Side-chain edits to a minibinder designed against a Sphingomonas integrase

Target sequence: MVSVTASTPEWARLNFTSIRRHHLGLALRWDEARRQISAALRGVVKREWIDGADHLLVETTHPDLSLRSIILRCTDALVGPARRPLTPRLLMAALSITNKERLRWTKDGRLPRSGSVTIRAAHPVSVSTYGVDTVAELVADPSIIAAWRRADASAERQATG

Starting binder sequence: MRISEEPADPELAAELKRRFGLPNNFRLANFVNDYVEVRRDGELGRKFRQIWGVTPERLALIEEYVEAAAA

The target is an integrase from Sphingomonas, possibly a single domain of it, and the binder has 71 residues. The site is mostly helical. On the target, Leu72, Thr75, Val79 and Ala82 offer a largely nonpolar surface, Met1, His22 and His23 provide further packing, and Arg68, Asp76, Asp133 and Glu137 supply charge. The starting binder makes most of its contacts through helix 3, with others from helices 2 and 4 and the loop before helix 3.

All structures and effects described here are computed, so each outcome reflects a prediction and not an assay. Each mutant is made from, and compared with, the best design so far, called the template. Edits always refer to the binder.

The D34E+E43D+Q50M+I51F mutant is predicted to compromise affinity severely. In the template, binder Asp34 hydrogen bonds to the backbone of target Met1, and Glu43 forms a salt bridge with target Arg68. Binder Gln50 and Ile51 lie against target Val79, with Ile51 also touching Ala82. The mutant cannot be placed reliably on the target. Swapping Asp and Glu preserves charge but alters reach, and phenylalanine may crowd the space around position 51, though no single edit can be blamed.

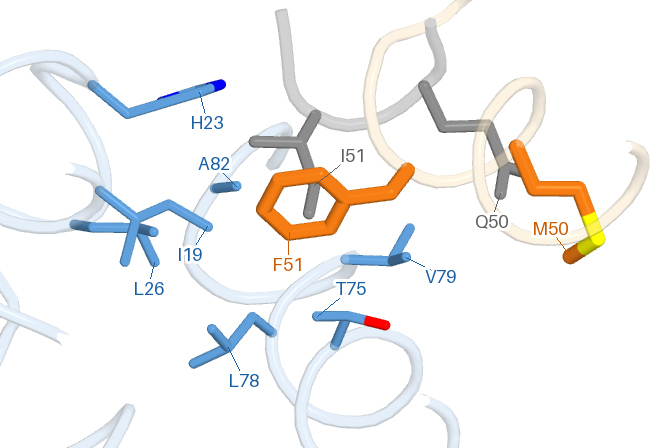
I51F and Q50M near target His23, Leu78, Val79 and Ala82, with old side chains in gray, new ones in orange and target residues in blue. Dashes in these pictures mark polar contacts in a single prediction; only those that persist from model to model count as bonds in the text.

R19W+F26L+F48L+R58S renders the modelled binder far less sticky toward the target. Binder Leu48 keeps the contact with target Met1 and adds Thr75, but Leu26 gives up target His22, which binder Arg27 engages instead. Ser58 loses the salt bridges to target Asp133 and Glu137, and Trp19 loses a marginal contact with that glutamate. Removing positive charge opposite this acidic patch is a plausible part of the cost.

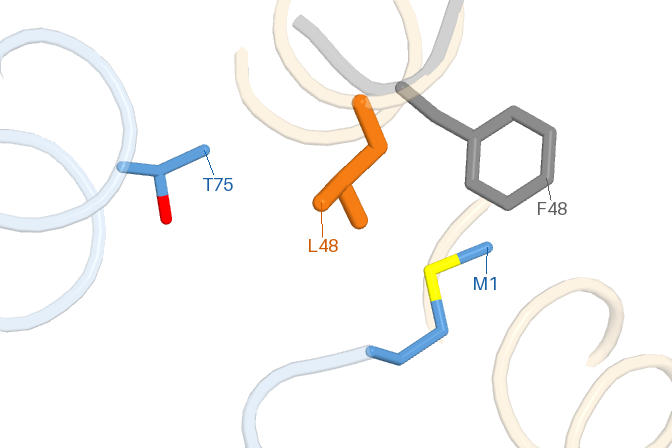
F48L beside target Met1 and Thr75.

In the Q50D mutant, the binder's predicted hold on the target is weaker. Asp50 rests on target Val79 as glutamine does, and binder Ile51 even gains a contact with target Thr75, so lost contacts do not explain the result. A short, charged side chain may simply be a poorer neighbor for valine than a longer, neutral one.

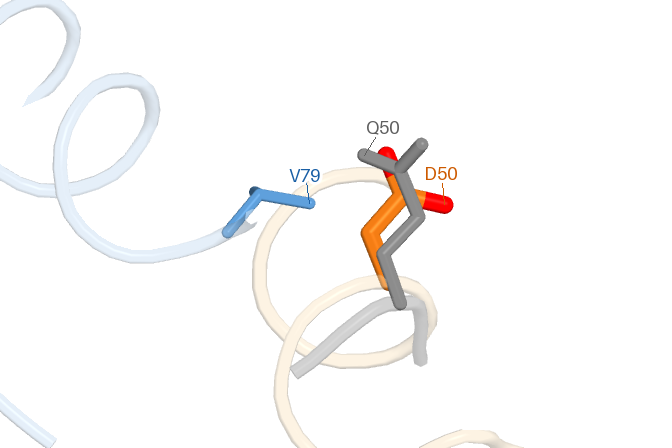
Q50D beside target Val79.

The computed effect of R18T+G21F+Q50S+I51D on binding is strongly negative. Binder Arg18 and Gly21 only graze the target around Glu137, whereas Ile51 sits against target Val79 and Ala82 and makes backbone hydrogen bonds with His23 and Arg83. The mutant has no dependable bound arrangement. Burying a carboxylate in place of isoleucine would be costly, which makes I51D a likely contributor, although it is not tested alone.

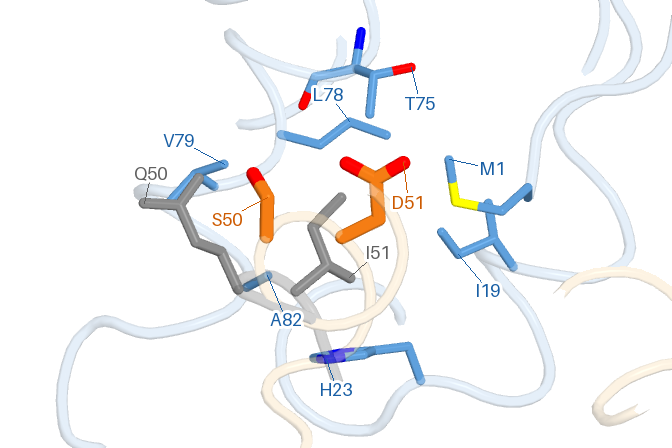
I51D and Q50S, overlaid on the template's pose, near target His23, Leu78, Val79 and Ala82.

Against the template, K47R is about equivalent in predicted binding. Like lysine, Arg47 lies along target Thr75 and Asp76 and forms a salt bridge with the aspartate, as expected from another long, positive side chain. Elsewhere, binder Arg18 pairs with target Glu137 and binder Ile51 reaches target Thr75, without evident benefit. The edit is not kept.

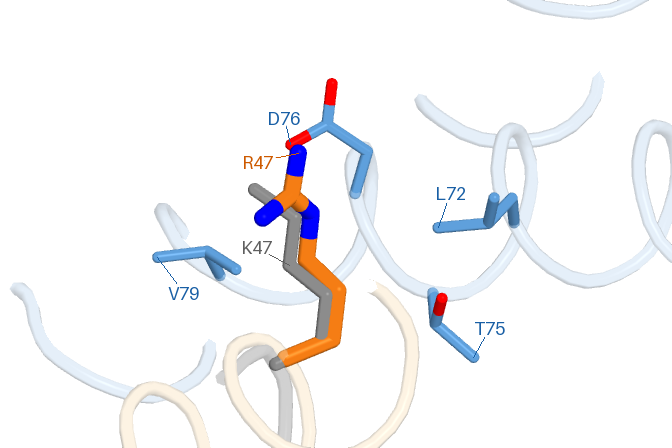
K47R among target Leu72, Thr75, Asp76 and Val79.

Judged against the template, D41N+E43S+L44Y+F48H confers greatly diminished predicted binding. Binder Asp41 and Glu43 originally pair with target Arg68, while binder Leu44 and Phe48 cover target Leu72 and Met1, respectively. No trustworthy complex emerges for the mutant. The edits remove the acids and make the hydrophobic side chains more polar, so both charge pairing and packing may suffer.

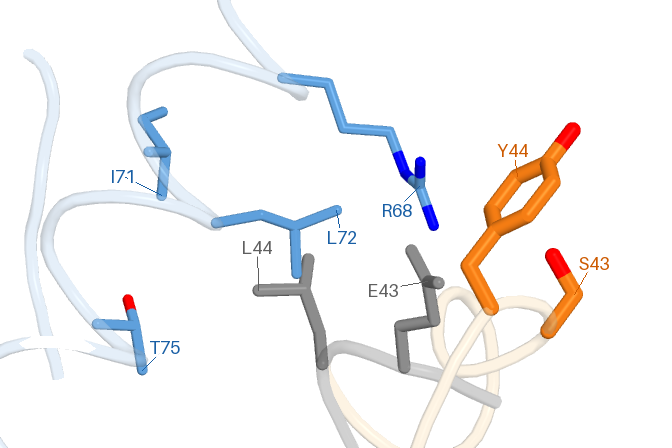
L44Y and E43S, overlaid on the template's pose, near target Arg68, Ile71, Leu72 and Thr75.

The R19E+Q50P mutant is expected to lose much of its affinity. In the template, binder Arg19 lightly brushes target Glu137 and binder Gln50 contacts target Val79; the mutant's placement is too uncertain to read new contacts. Proline lacks the backbone amide hydrogen that a helix relies on and could distort helix 3 right beside Ile51. Glu19 could also be repelled by the target's acidic patch.

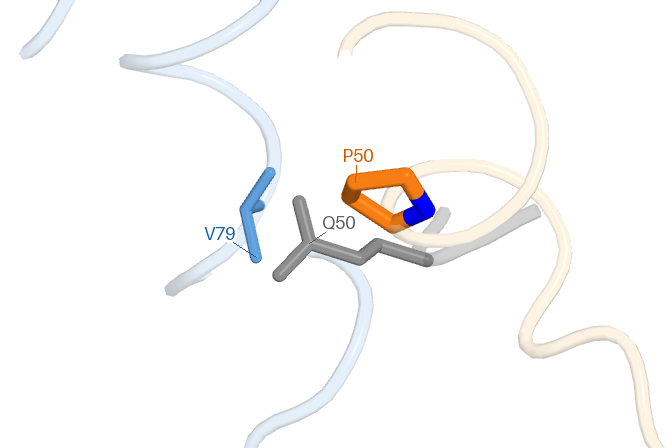
Q50P, overlaid on the template's pose, beside target Val79.

R40D+E57A leaves the modelled binder about as sticky as before. Binder position 40 lies in a loop and position 57 in helix 4, and neither keeps a persistent contact with the target before or after editing. That probably explains why their charges can change even though they adjoin the salt-bridging binder residues Asp41 and Arg58. Neither edit is retained.

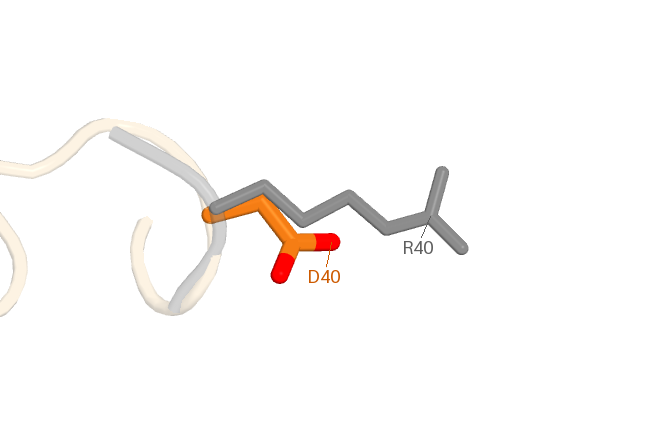
R40D, with no target residue close enough to be drawn.

In the E43H mutant, the predicted hold on the target is far weaker. Binder Glu43 pairs its carboxylate with target Arg68 and leans on target Leu72, and with histidine there the binder has no well-defined position. This single edit shows that position 43 is sensitive in the starting design, which is still the template. A mostly neutral ring presumably reproduces neither the charge nor the flexible shape of glutamate. The earlier mutants containing E43D and E43S are consistent with this reading but do not prove it.

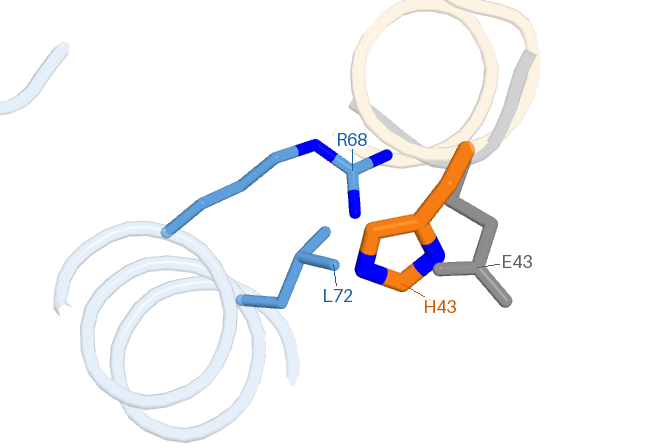
E43H, overlaid on the template's pose, near target Arg68 and Leu72.

The effect of F26R+R27Y on predicted binding is positive. The contact with target His22 passes from one helix 2 position to the next: Arg26 loses the packing made by phenylalanine, while Tyr27 meets the histidine where arginine had no lasting contact. An aromatic ring may approach His22 more favorably from position 27, or the binder may benefit from a polar residue at position 26. Both edits enter the template.

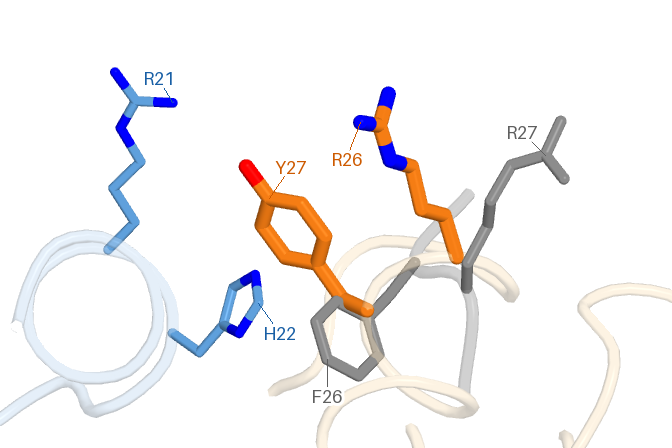
R27Y and F26R near target Arg21 and His22.

Compared with this template, Y27Q is roughly equivalent in computed binding. Gln27 still lies against target His22 and adds a hydrogen bond to it, while binder Ile51 and Trp52 lose packing with target His23 and His22, respectively. The gain and the losses may offset each other. An aromatic ring thus appears unnecessary at position 27, which cautions against crediting the preceding gain to the ring alone. The template keeps Tyr27.

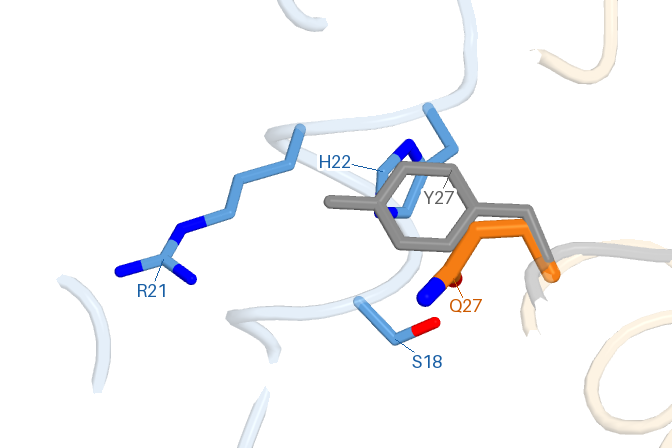
Y27Q near target Ser18, Arg21 and His22.

Relative to the template, K17E+F20L confers sharply diminished predicted binding. Both positions are in helix 1, where Lys17 only skims target Ala140 and Phe20 has no regular partner on the target. Neither replacement makes a stable contact, yet the binder shifts. Binder Ile3 now meets target Leu28, and binder Tyr27 meets target His23 and Leu24. Meanwhile binder Lys47 leaves target Thr75, and binder Arg58 loses its salt bridges to target Asp133 and Glu137. The effect may be indirect, through altered packing inside the binder or added negative charge near the acidic patch.

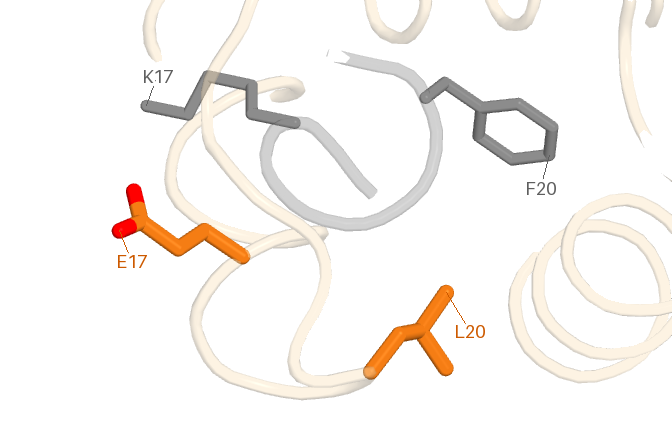
K17E and F20L, with the template overlaid on the new pose and no target residue close enough to be drawn.

The K47L edit is predicted to boost affinity for the target. Leu47 preserves the packing against target Thr75 and Asp76 while giving up the salt bridge to Asp76. Since arginine keeps that bridge and brings no gain, packing seems to matter more here than charge. A salt bridge often barely repays the cost of stripping water from its partners, whereas leucine covers the surface without a charge of its own and favors a helix. Leu47 is carried forward.

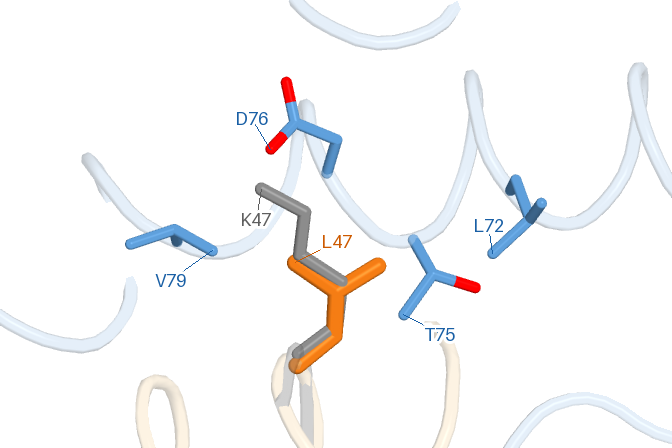
K47L among target Leu72, Thr75, Asp76 and Val79.

N30Q+E43T+I51W+W52Q makes the binder much less sticky in the prediction. In the current template, binder Asn30 hydrogen bonds to target His22, and binder Glu43 rests on target Leu72. Binder Ile51 nestles among target Met1, His23, Val79 and Ala82, and binder Trp52 covers target Ile19, His22 and His23. The mutant yields no credible placement. Tryptophan may be too large for position 51 and glutamine too small and polar for position 52, but these effects cannot be separated from the other edits.

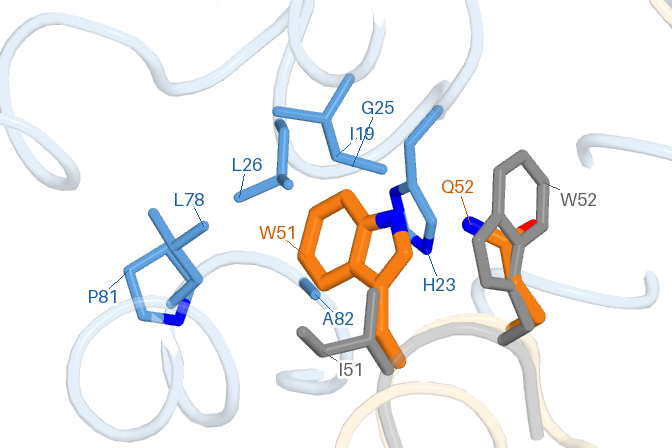
I51W and W52Q, overlaid on the template's pose, near target Ile19, His23, Leu78 and Ala82.

In the G21E+L22M+N30H+Q50W mutant, the computed hold on the target is much weaker. Binder Gly21 and Leu22 occupy a loop at the fringe of the interface near target Ala140, while binder Asn30 and Gln50 contact target His22 and Val79, respectively. The mutant's own contacts cannot be assigned with confidence. Glu21 could restrict the loop and bring an acid near target Glu137, and the rings at positions 30 and 50 could be hard to accommodate.

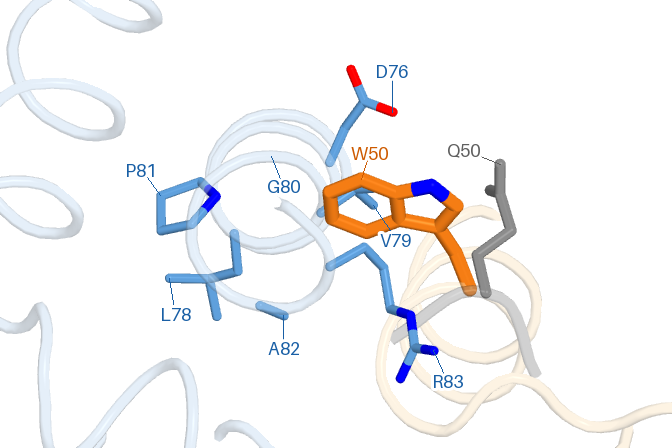
Q50W, overlaid on the template's pose, near target Asp76, Val79, Ala82 and Arg83.

The predicted effect of E64R on binding is essentially neutral. Neither glutamate nor arginine at this helix 4 position engages the target consistently, so the reversed charge probably has nothing there to act on. The template is unchanged.

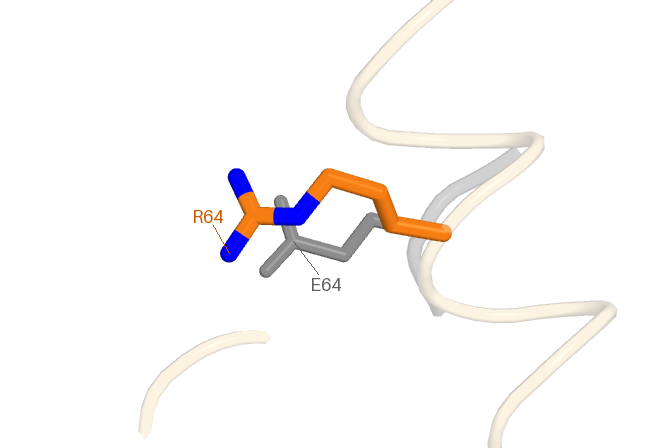
E64R, with no target residue close enough to be drawn.

Set against the template, A13G+P23L+N30T+E67A is stronger in predicted binding. Binder Leu23 reaches from its loop to target Val139, where proline had no sustained contact. Thr30 keeps the packing with target His22 but drops the hydrogen bond, and binder Ile51 gains a contact with target Leu78. Positions 13 and 67 remain disengaged from the target. The added nonpolar packing is a reasonable explanation, although no edit is isolated. All four are kept.

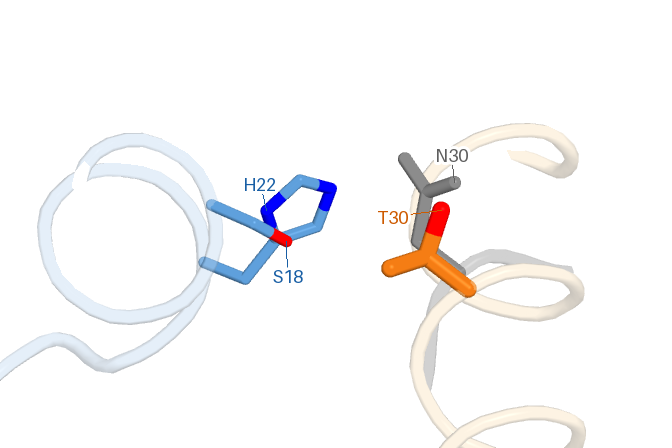
N30T near target Ser18 and His22.

This mutant is the best design overall. It carries A13G+P23L+F26R+R27Y+N30T+K47L+E67A, has a confidently modelled interface and is predicted to bind far better than the starting design.

Final binder sequence: MRISEEPADPELGAELKRRFGLLNNRYLATFVNDYVEVRRDGELGRLFRQIWGVTPERLALIEEYVAAAAA

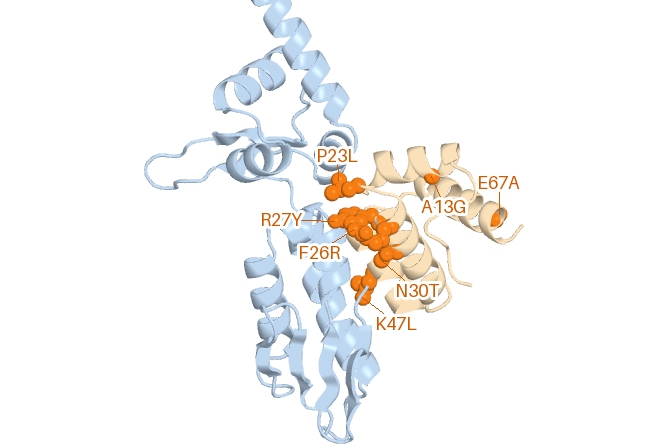
The final complex, with the target in pale blue, the binder in pale orange and side chains that differ from the start as orange spheres.

The predictions favor a binder whose helix 3 presents a mostly hydrophobic face: Leu44 against target Leu72, Leu47 against target Thr75 and Asp76, and Phe48 against target Met1. Binder Ile51 fits among target His23, Leu78, Val79 and Ala82 while making backbone hydrogen bonds, and the broad ring of binder Trp52 covers target Ile19, His22 and His23. Single edits support leucine over a basic residue at position 47, glutamine over aspartate at position 50, and glutamate over histidine at position 43.

Around that face, the favored design meets target His22 with Tyr27 and Thr30, with glutamine about as good as tyrosine where tested, and places nonpolar Leu23 against target Val139. It also matches the target's charges, setting binder Asp41 opposite Arg68, binder Arg58 opposite Asp133 and Glu137, and binder Arg18 opposite Glu137.

Evidence from combined edits, which is less certain, argues against charged or bulky aromatic residues at position 51, proline within helix 3, loss of Trp52 or Arg58, and new acids near the target's acidic patch. Charge changes at the noncontacting positions 40, 57 and 64 make little predicted difference, but helix 1 calls for care, because edits there can move the modelled binder even when they scarcely touch the target.